The binder covered a surface of the target, a bacterial AtuA-related protein, made up of several β-strands and a short helical turn. Leucine and phenylalanine side chains were exposed there alongside polar and charged ones. The binder was a helical minibinder of 84 residues that met this surface mainly through its first and second helices.

Target sequence: MPKVMLKDVCHARSGDKGDTVNLGLLCYDPADYDWVKQHVTAEAVLKHFAPLAKGPARRFELPNLSAFNFLIEHALDGGVTKALMIDGHGKGYSACLLEMMIDCDVAPKGLASRGHPGQPTGEAA

Starting binder: GDELSDEREEEEEAEEILQILVVFGGFIIERFGDKEEAERELEKEIKILAEQFDDDVKEVFERNPEKFQKVLEELYKEYDKESN

All structures were computed, and every change in binding reflects how a structure prediction model judged the interface of that variant rather than any measurement. Each design added one or more swaps to the parent sequence, meaning the best binder found up to that point.

The first design, F24L+E51K, was predicted to bind about as tightly as the starting binder. On helix 1, F24 had reached across target G24, L26, L62 and A67, whereas the smaller leucine retained only L62. Binder Q19 gained a contact with target K17, and position 51 had no lasting contact before or after. The reduced hydrophobic coverage carried no evident cost in this pairing, but the parent sequence stayed unchanged.

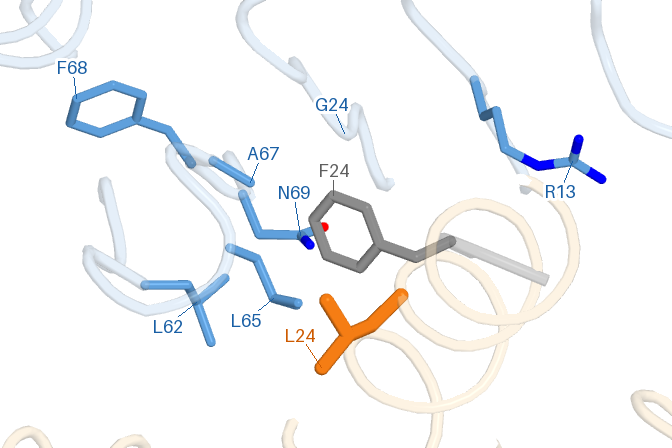
F24L near target G24, L62 and A67, with the old side chain in gray, the new one in orange and target residues in blue. In every panel, a dashed line is a polar contact in that particular model; the text counts only contacts that most of the models share.

With F24L+F27V+F53N, predicted affinity fell sharply, and the model could not place the binder reliably. Binder F27 had rested against target H11, R13 and L26, and F53, in the loop after helix 2, against target F60. Since F24L had been tolerated before, the other swaps or the combined loss of aromatic surface were the likelier cause.

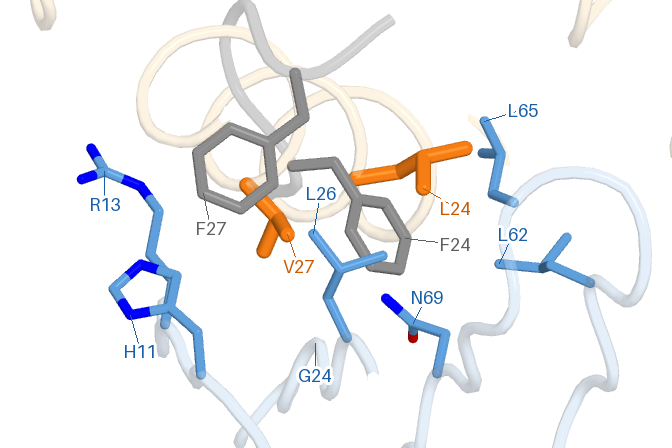
F24L and F27V with target H11, R13, L26 and L62.

E16N+Q19E+V23T, all on helix 1, left predicted affinity essentially level and was not retained. Binder N16 lay against target L71 as the glutamate had. Position 19 exchanged a backbone hydrogen bond with target N22 for contact with K17, while T23 stayed against target R13 and hydrogen-bonded to N22, which valine had only touched. Binder E13 also formed a salt bridge with target R58, so polar gains may have offset the losses.

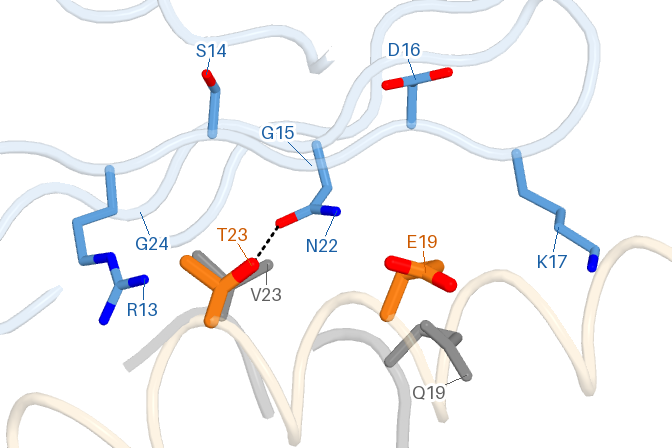
V23T and Q19E beside target R13, K17 and N22.

I20S+G26P ranked neither better nor worse, although the binder shifted on the target. Binder I20 had sat against target F60, N69 and L71; serine gave up that packing and hydrogen-bonded to N69. Position 26 made no lasting contact in either form. In the new pose, helix 1 lost its contacts with target N22, binder E16 moved from target L71 to K17, and binder E13 reached L71 but approached the like-charged target E73. Neither swap was kept.

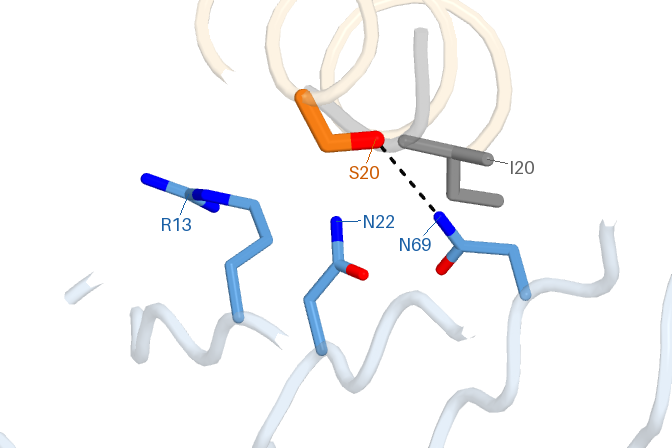
I20S with target R13, N22 and N69, the old binder laid onto the new pose.

L49Y was predicted to be very harmful and yielded no dependable complex. The leucine, on helix 2, had fitted against target F60 and L62. A longer, rigid ring with a polar tip was probably difficult to accommodate in that hydrophobic space.

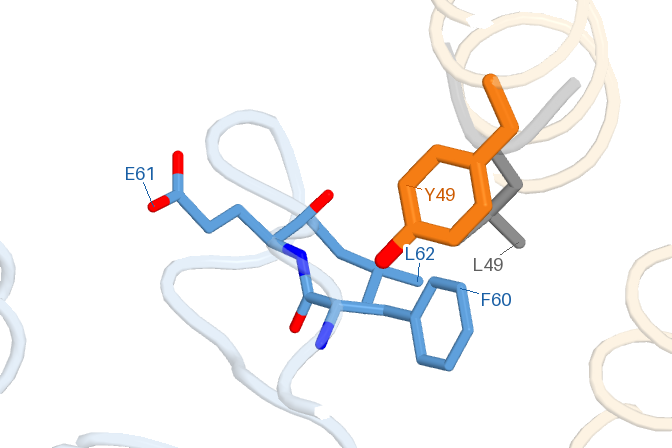
L49Y near target F60, E61 and L62, the variant laid onto the earlier design's pose.

E13D+R31K was predicted to bind more tightly and became the parent sequence. Binder R31 had leaned on target L65 and hydrogen-bonded to the backbone of N64 and L65, whereas lysine only grazed those residues. Position 13 had no lasting contact either way. The contacts did not explain the gain, though they suggested that the arginine's hydrogen bonds were dispensable.

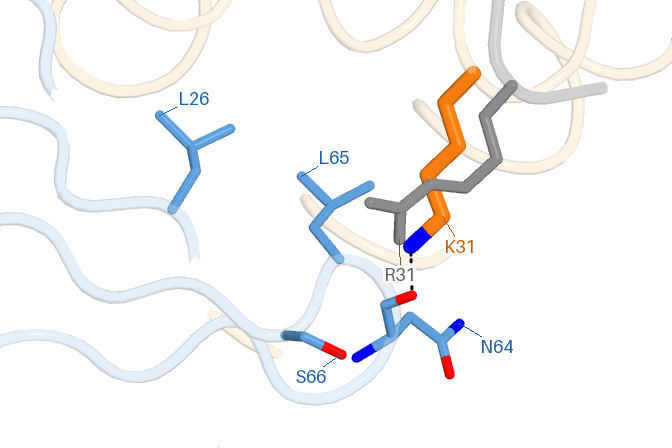
R31K beside target N64 and L65.

Predicted affinity rose greatly with I28V+Q69K+L75I, and all three swaps were carried forward. On helix 1, the smaller V28 maintained the contact with target L65, which binder E41 on helix 2 now joined. Binder E16 came near target E73, an unfavorable pairing of charges. Positions 69 and 75, on helix 4, stayed out of steady contact. The helices may have settled more closely around L65, but no single swap could be credited.

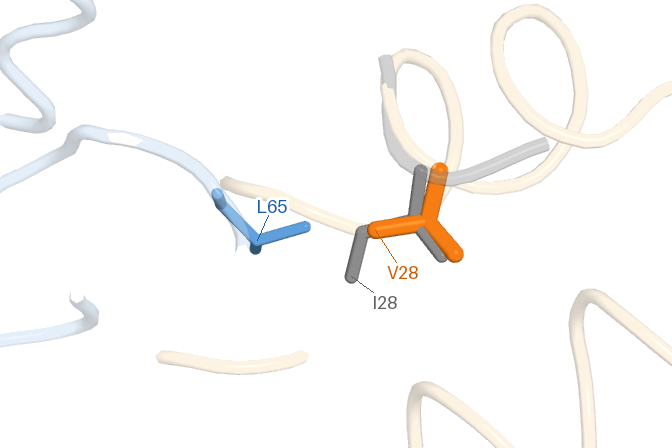
I28V against target L65.

Q19E on its own ranked far worse. The glutamate preserved the backbone hydrogen bond to target N22 and turned a simple contact with target K17 into a salt bridge, while binder E41 lost touch with target L65. The local chemistry looked favorable and did not account for the fall. Because the same swap had been tolerated among others in the starting binder, its cost appeared to depend on the surrounding sequence.

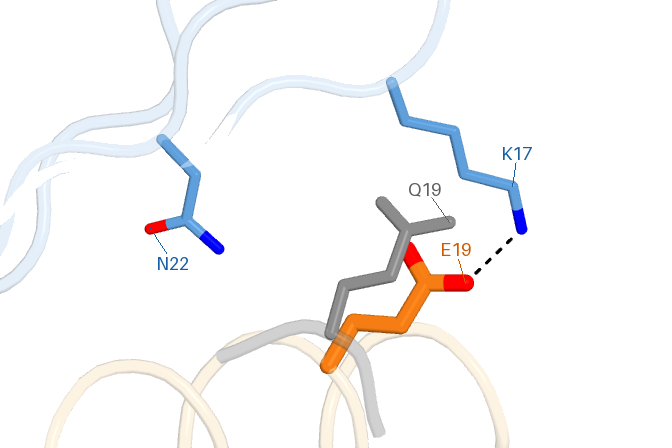
Q19E with target K17 and N22.

Q19E+V23T was likewise predicted to bind much more weakly than the parent sequence. Binder E19 touched target K17 but no longer bonded to N22. T23 hydrogen-bonded to N22 and remained against target R13, but lacked the backbone hydrogen bond to R13 that V23 made in this parent. Binder F24 and F27 also came away from target L65. As Q19E alone had produced a large fall, the threonine's share was uncertain.

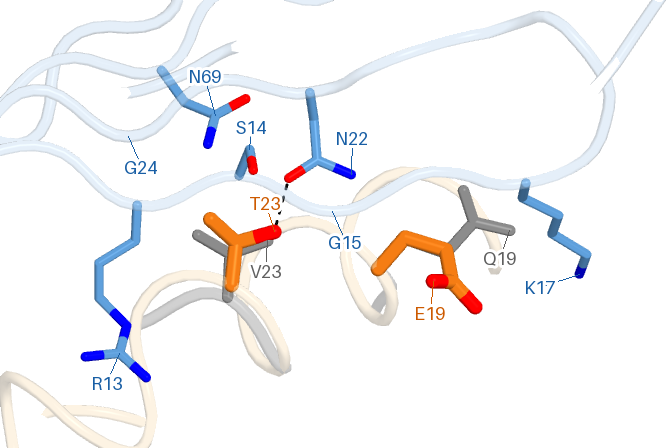
V23T and Q19E near target R13, K17 and N22.

D54P lowered predicted affinity. Neither residue at this position, in the loop after helix 2, had a lasting contact with the target, yet the contact between binder E41 and target L65 disappeared. Proline restricts the backbone and may have altered how the loop held helix 2.

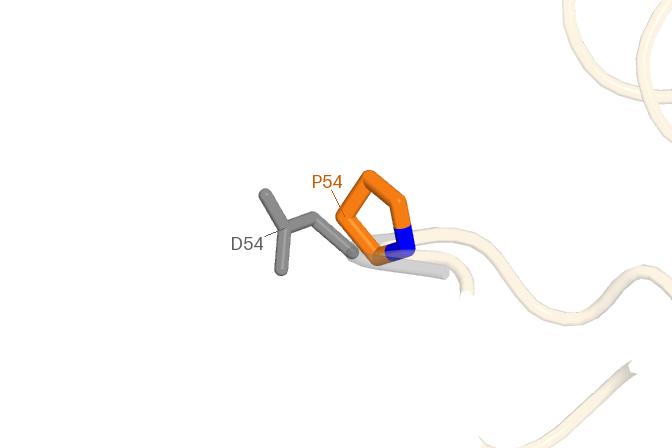
D54P, with no target residue close enough to be drawn.

For V23N+G26L, predicted affinity dropped steeply. Asparagine hydrogen-bonded to target N22, including its backbone, but surrendered the valine's packing and backbone hydrogen bond with target R13. The leucine at binder position 26 only brushed R13, as glycine had, and binder F27 and E41 both lost target L65. The new polar bonds seemed a poor exchange, although the effects of the two swaps could not be separated.

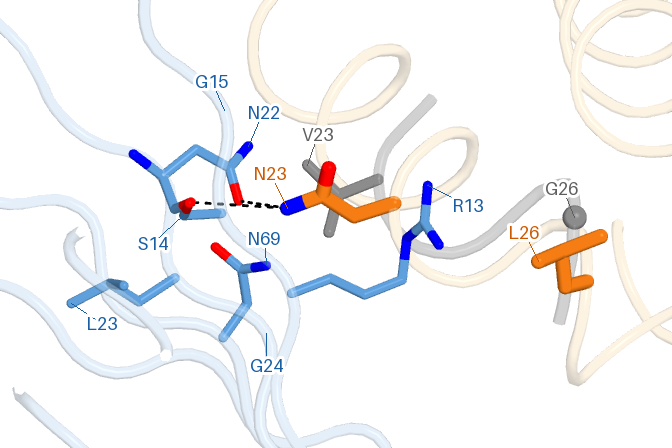
V23N and G26L with target R13 and N22.

I20S+G26P, now applied to the current parent sequence, ranked far worse and gave no trustworthy pose. In this parent, binder I20 lay against target F60 and N69, and G26 was just within reach of target R13. The same pair had been neutral in the starting binder, where the pose shifted, and a comparable rearrangement may not have been available here.

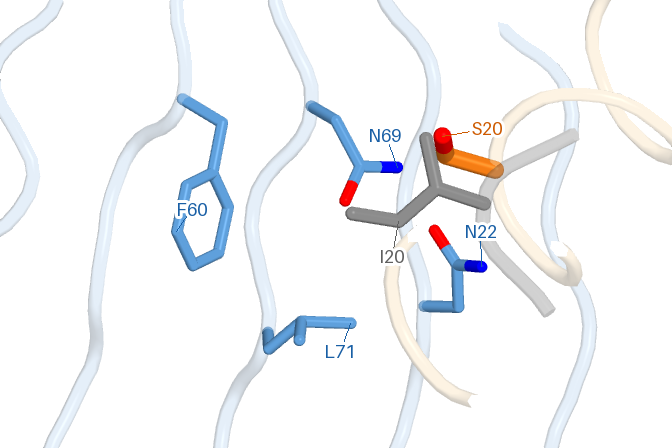
I20S near target F60, N69 and L71.

V23T+F53Y+E82D was predicted to bind more weakly. Binder Y53 still met target F60, and T23 still met target R13, though without the backbone hydrogen bond to R13 or the contact with N22. On helix 4, the shorter D82 failed to maintain the glutamate's salt bridge with R13. A looser hold on this arginine was a plausible cause, but no swap was isolated.

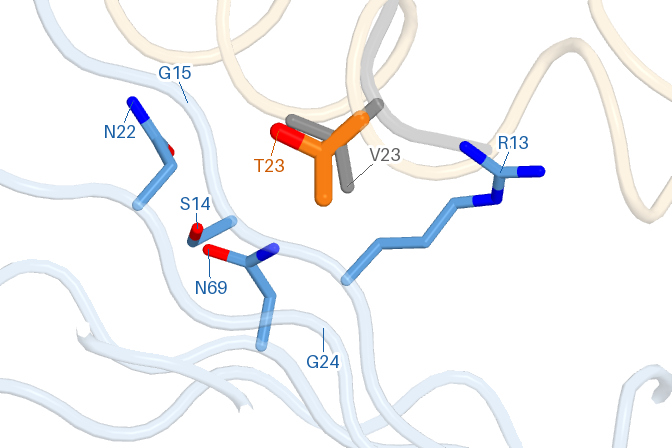
V23T beside target R13 and N22.

G26P alone was predicted to be helpful and entered the parent sequence. Where glycine had scarcely reached target R13, the proline ring settled against it. Leucine had not achieved this contact, so the compact ring, or its effect on the backbone of helix 1, probably mattered more than added bulk. The result also pointed to I20S as the damaging swap when the two had been combined on the same parent.

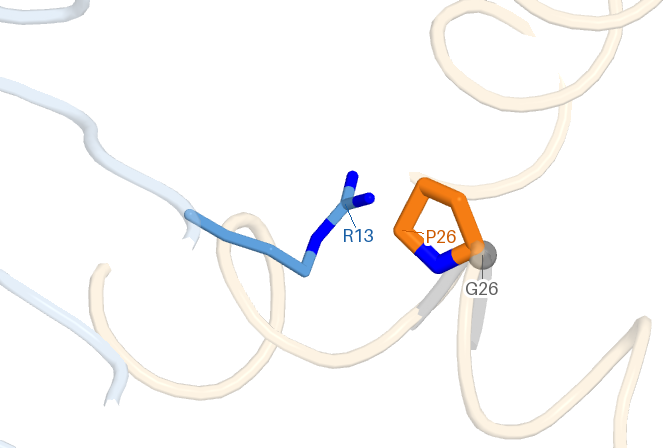
G26P against target R13.

E41Y ranked worse than this new parent. The tyrosine kept the glutamate's contact with target L65 and added N64, but binder E45, one turn along helix 2, lost target L62 and L65. The larger ring may have displaced its neighbor, giving up more than it gained.

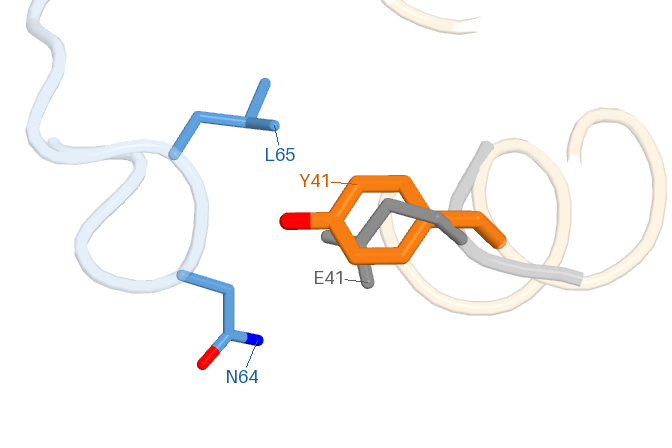
E41Y with target N64 and L65.

F68A was predicted to weaken binding severely. This helix 4 position had no steady contact with the target in either form, but the pose moved and binder E41 left target L65. The phenylalanine probably supported the binder's own core, and removing it may have disturbed the helices that faced the target.

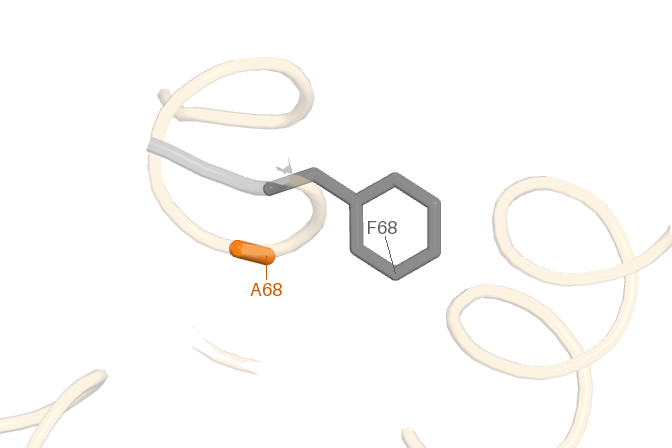
F68A, with the old binder laid onto the new pose and no target residue close enough to be drawn.

With I48E, predicted affinity fell a long way, and the model found no convincing placement. The isoleucine on helix 2 had made only glancing contact with target E61, P63 and N64. A glutamate there may have been repelled by E61, or may have removed hydrophobic support from the binder itself.

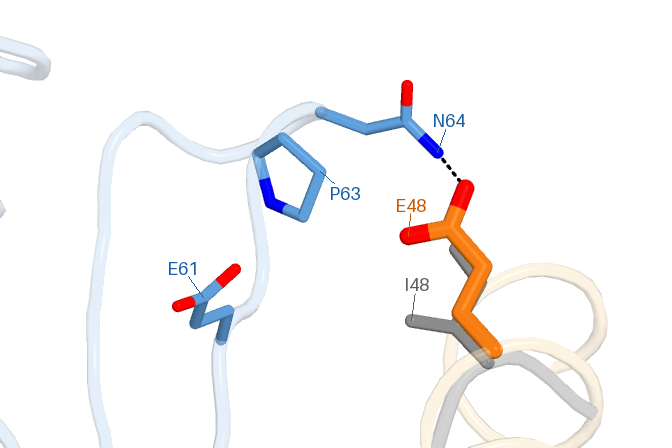
I48E near target E61, P63 and N64.

The best design overall was therefore the one completed by G26P, carrying E13D+G26P+I28V+R31K+Q69K+L75I. It ranked far better than the starting binder, and its interface was predicted with confidence.

Final binder: GDELSDEREEEEDAEEILQILVVFGPFVIEKFGDKEEAERELEKEIKILAEQFDDDVKEVFERNPEKFKKVLEEIYKEYDKESN

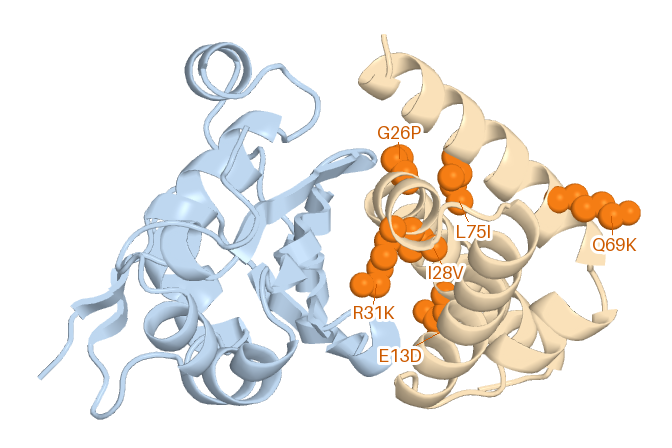
The whole final complex, with the target in pale blue, the binder in pale orange and the side chains that differ from the start as orange spheres.

Taken together, the predictions favored a binder that covered the target's hydrophobic patch with well-fitted side chains. Binder I20, L49 and F53 met target F60, with L49 also reaching L62. F24 spanned target G24, L26, L62, L65, A67 and N69, although leucine had been tolerated there early on, and F27 covered H11, L26 and L65. V28, E41 and E45 completed the surroundings of L65, a residue with which many designs of lower predicted affinity lost some contact.

At the polar edge, the favored arrangement held target R13 with a small hydrophobic residue at binder position 23, proline at 26 and a glutamate at 82 long enough to form a salt bridge. Binder E15 and E16 paired with target K17 and R58, and Q52 hydrogen-bonded to the backbone of target E61. Glutamine was preferred to glutamate at position 19, even though it made no steady contact in the final complex.

The predictions disfavored tyrosine at binder positions 41 and 49, a negative charge at 48, serine at 20 in the improved background, and the removal of several interface aromatics at once. Away from the target, they favored keeping the large side chain at 68 and avoiding proline at 54. A new hydrogen bond or salt bridge did not in itself raise predicted affinity, and swaps tolerated in one parent sequence could be costly in another.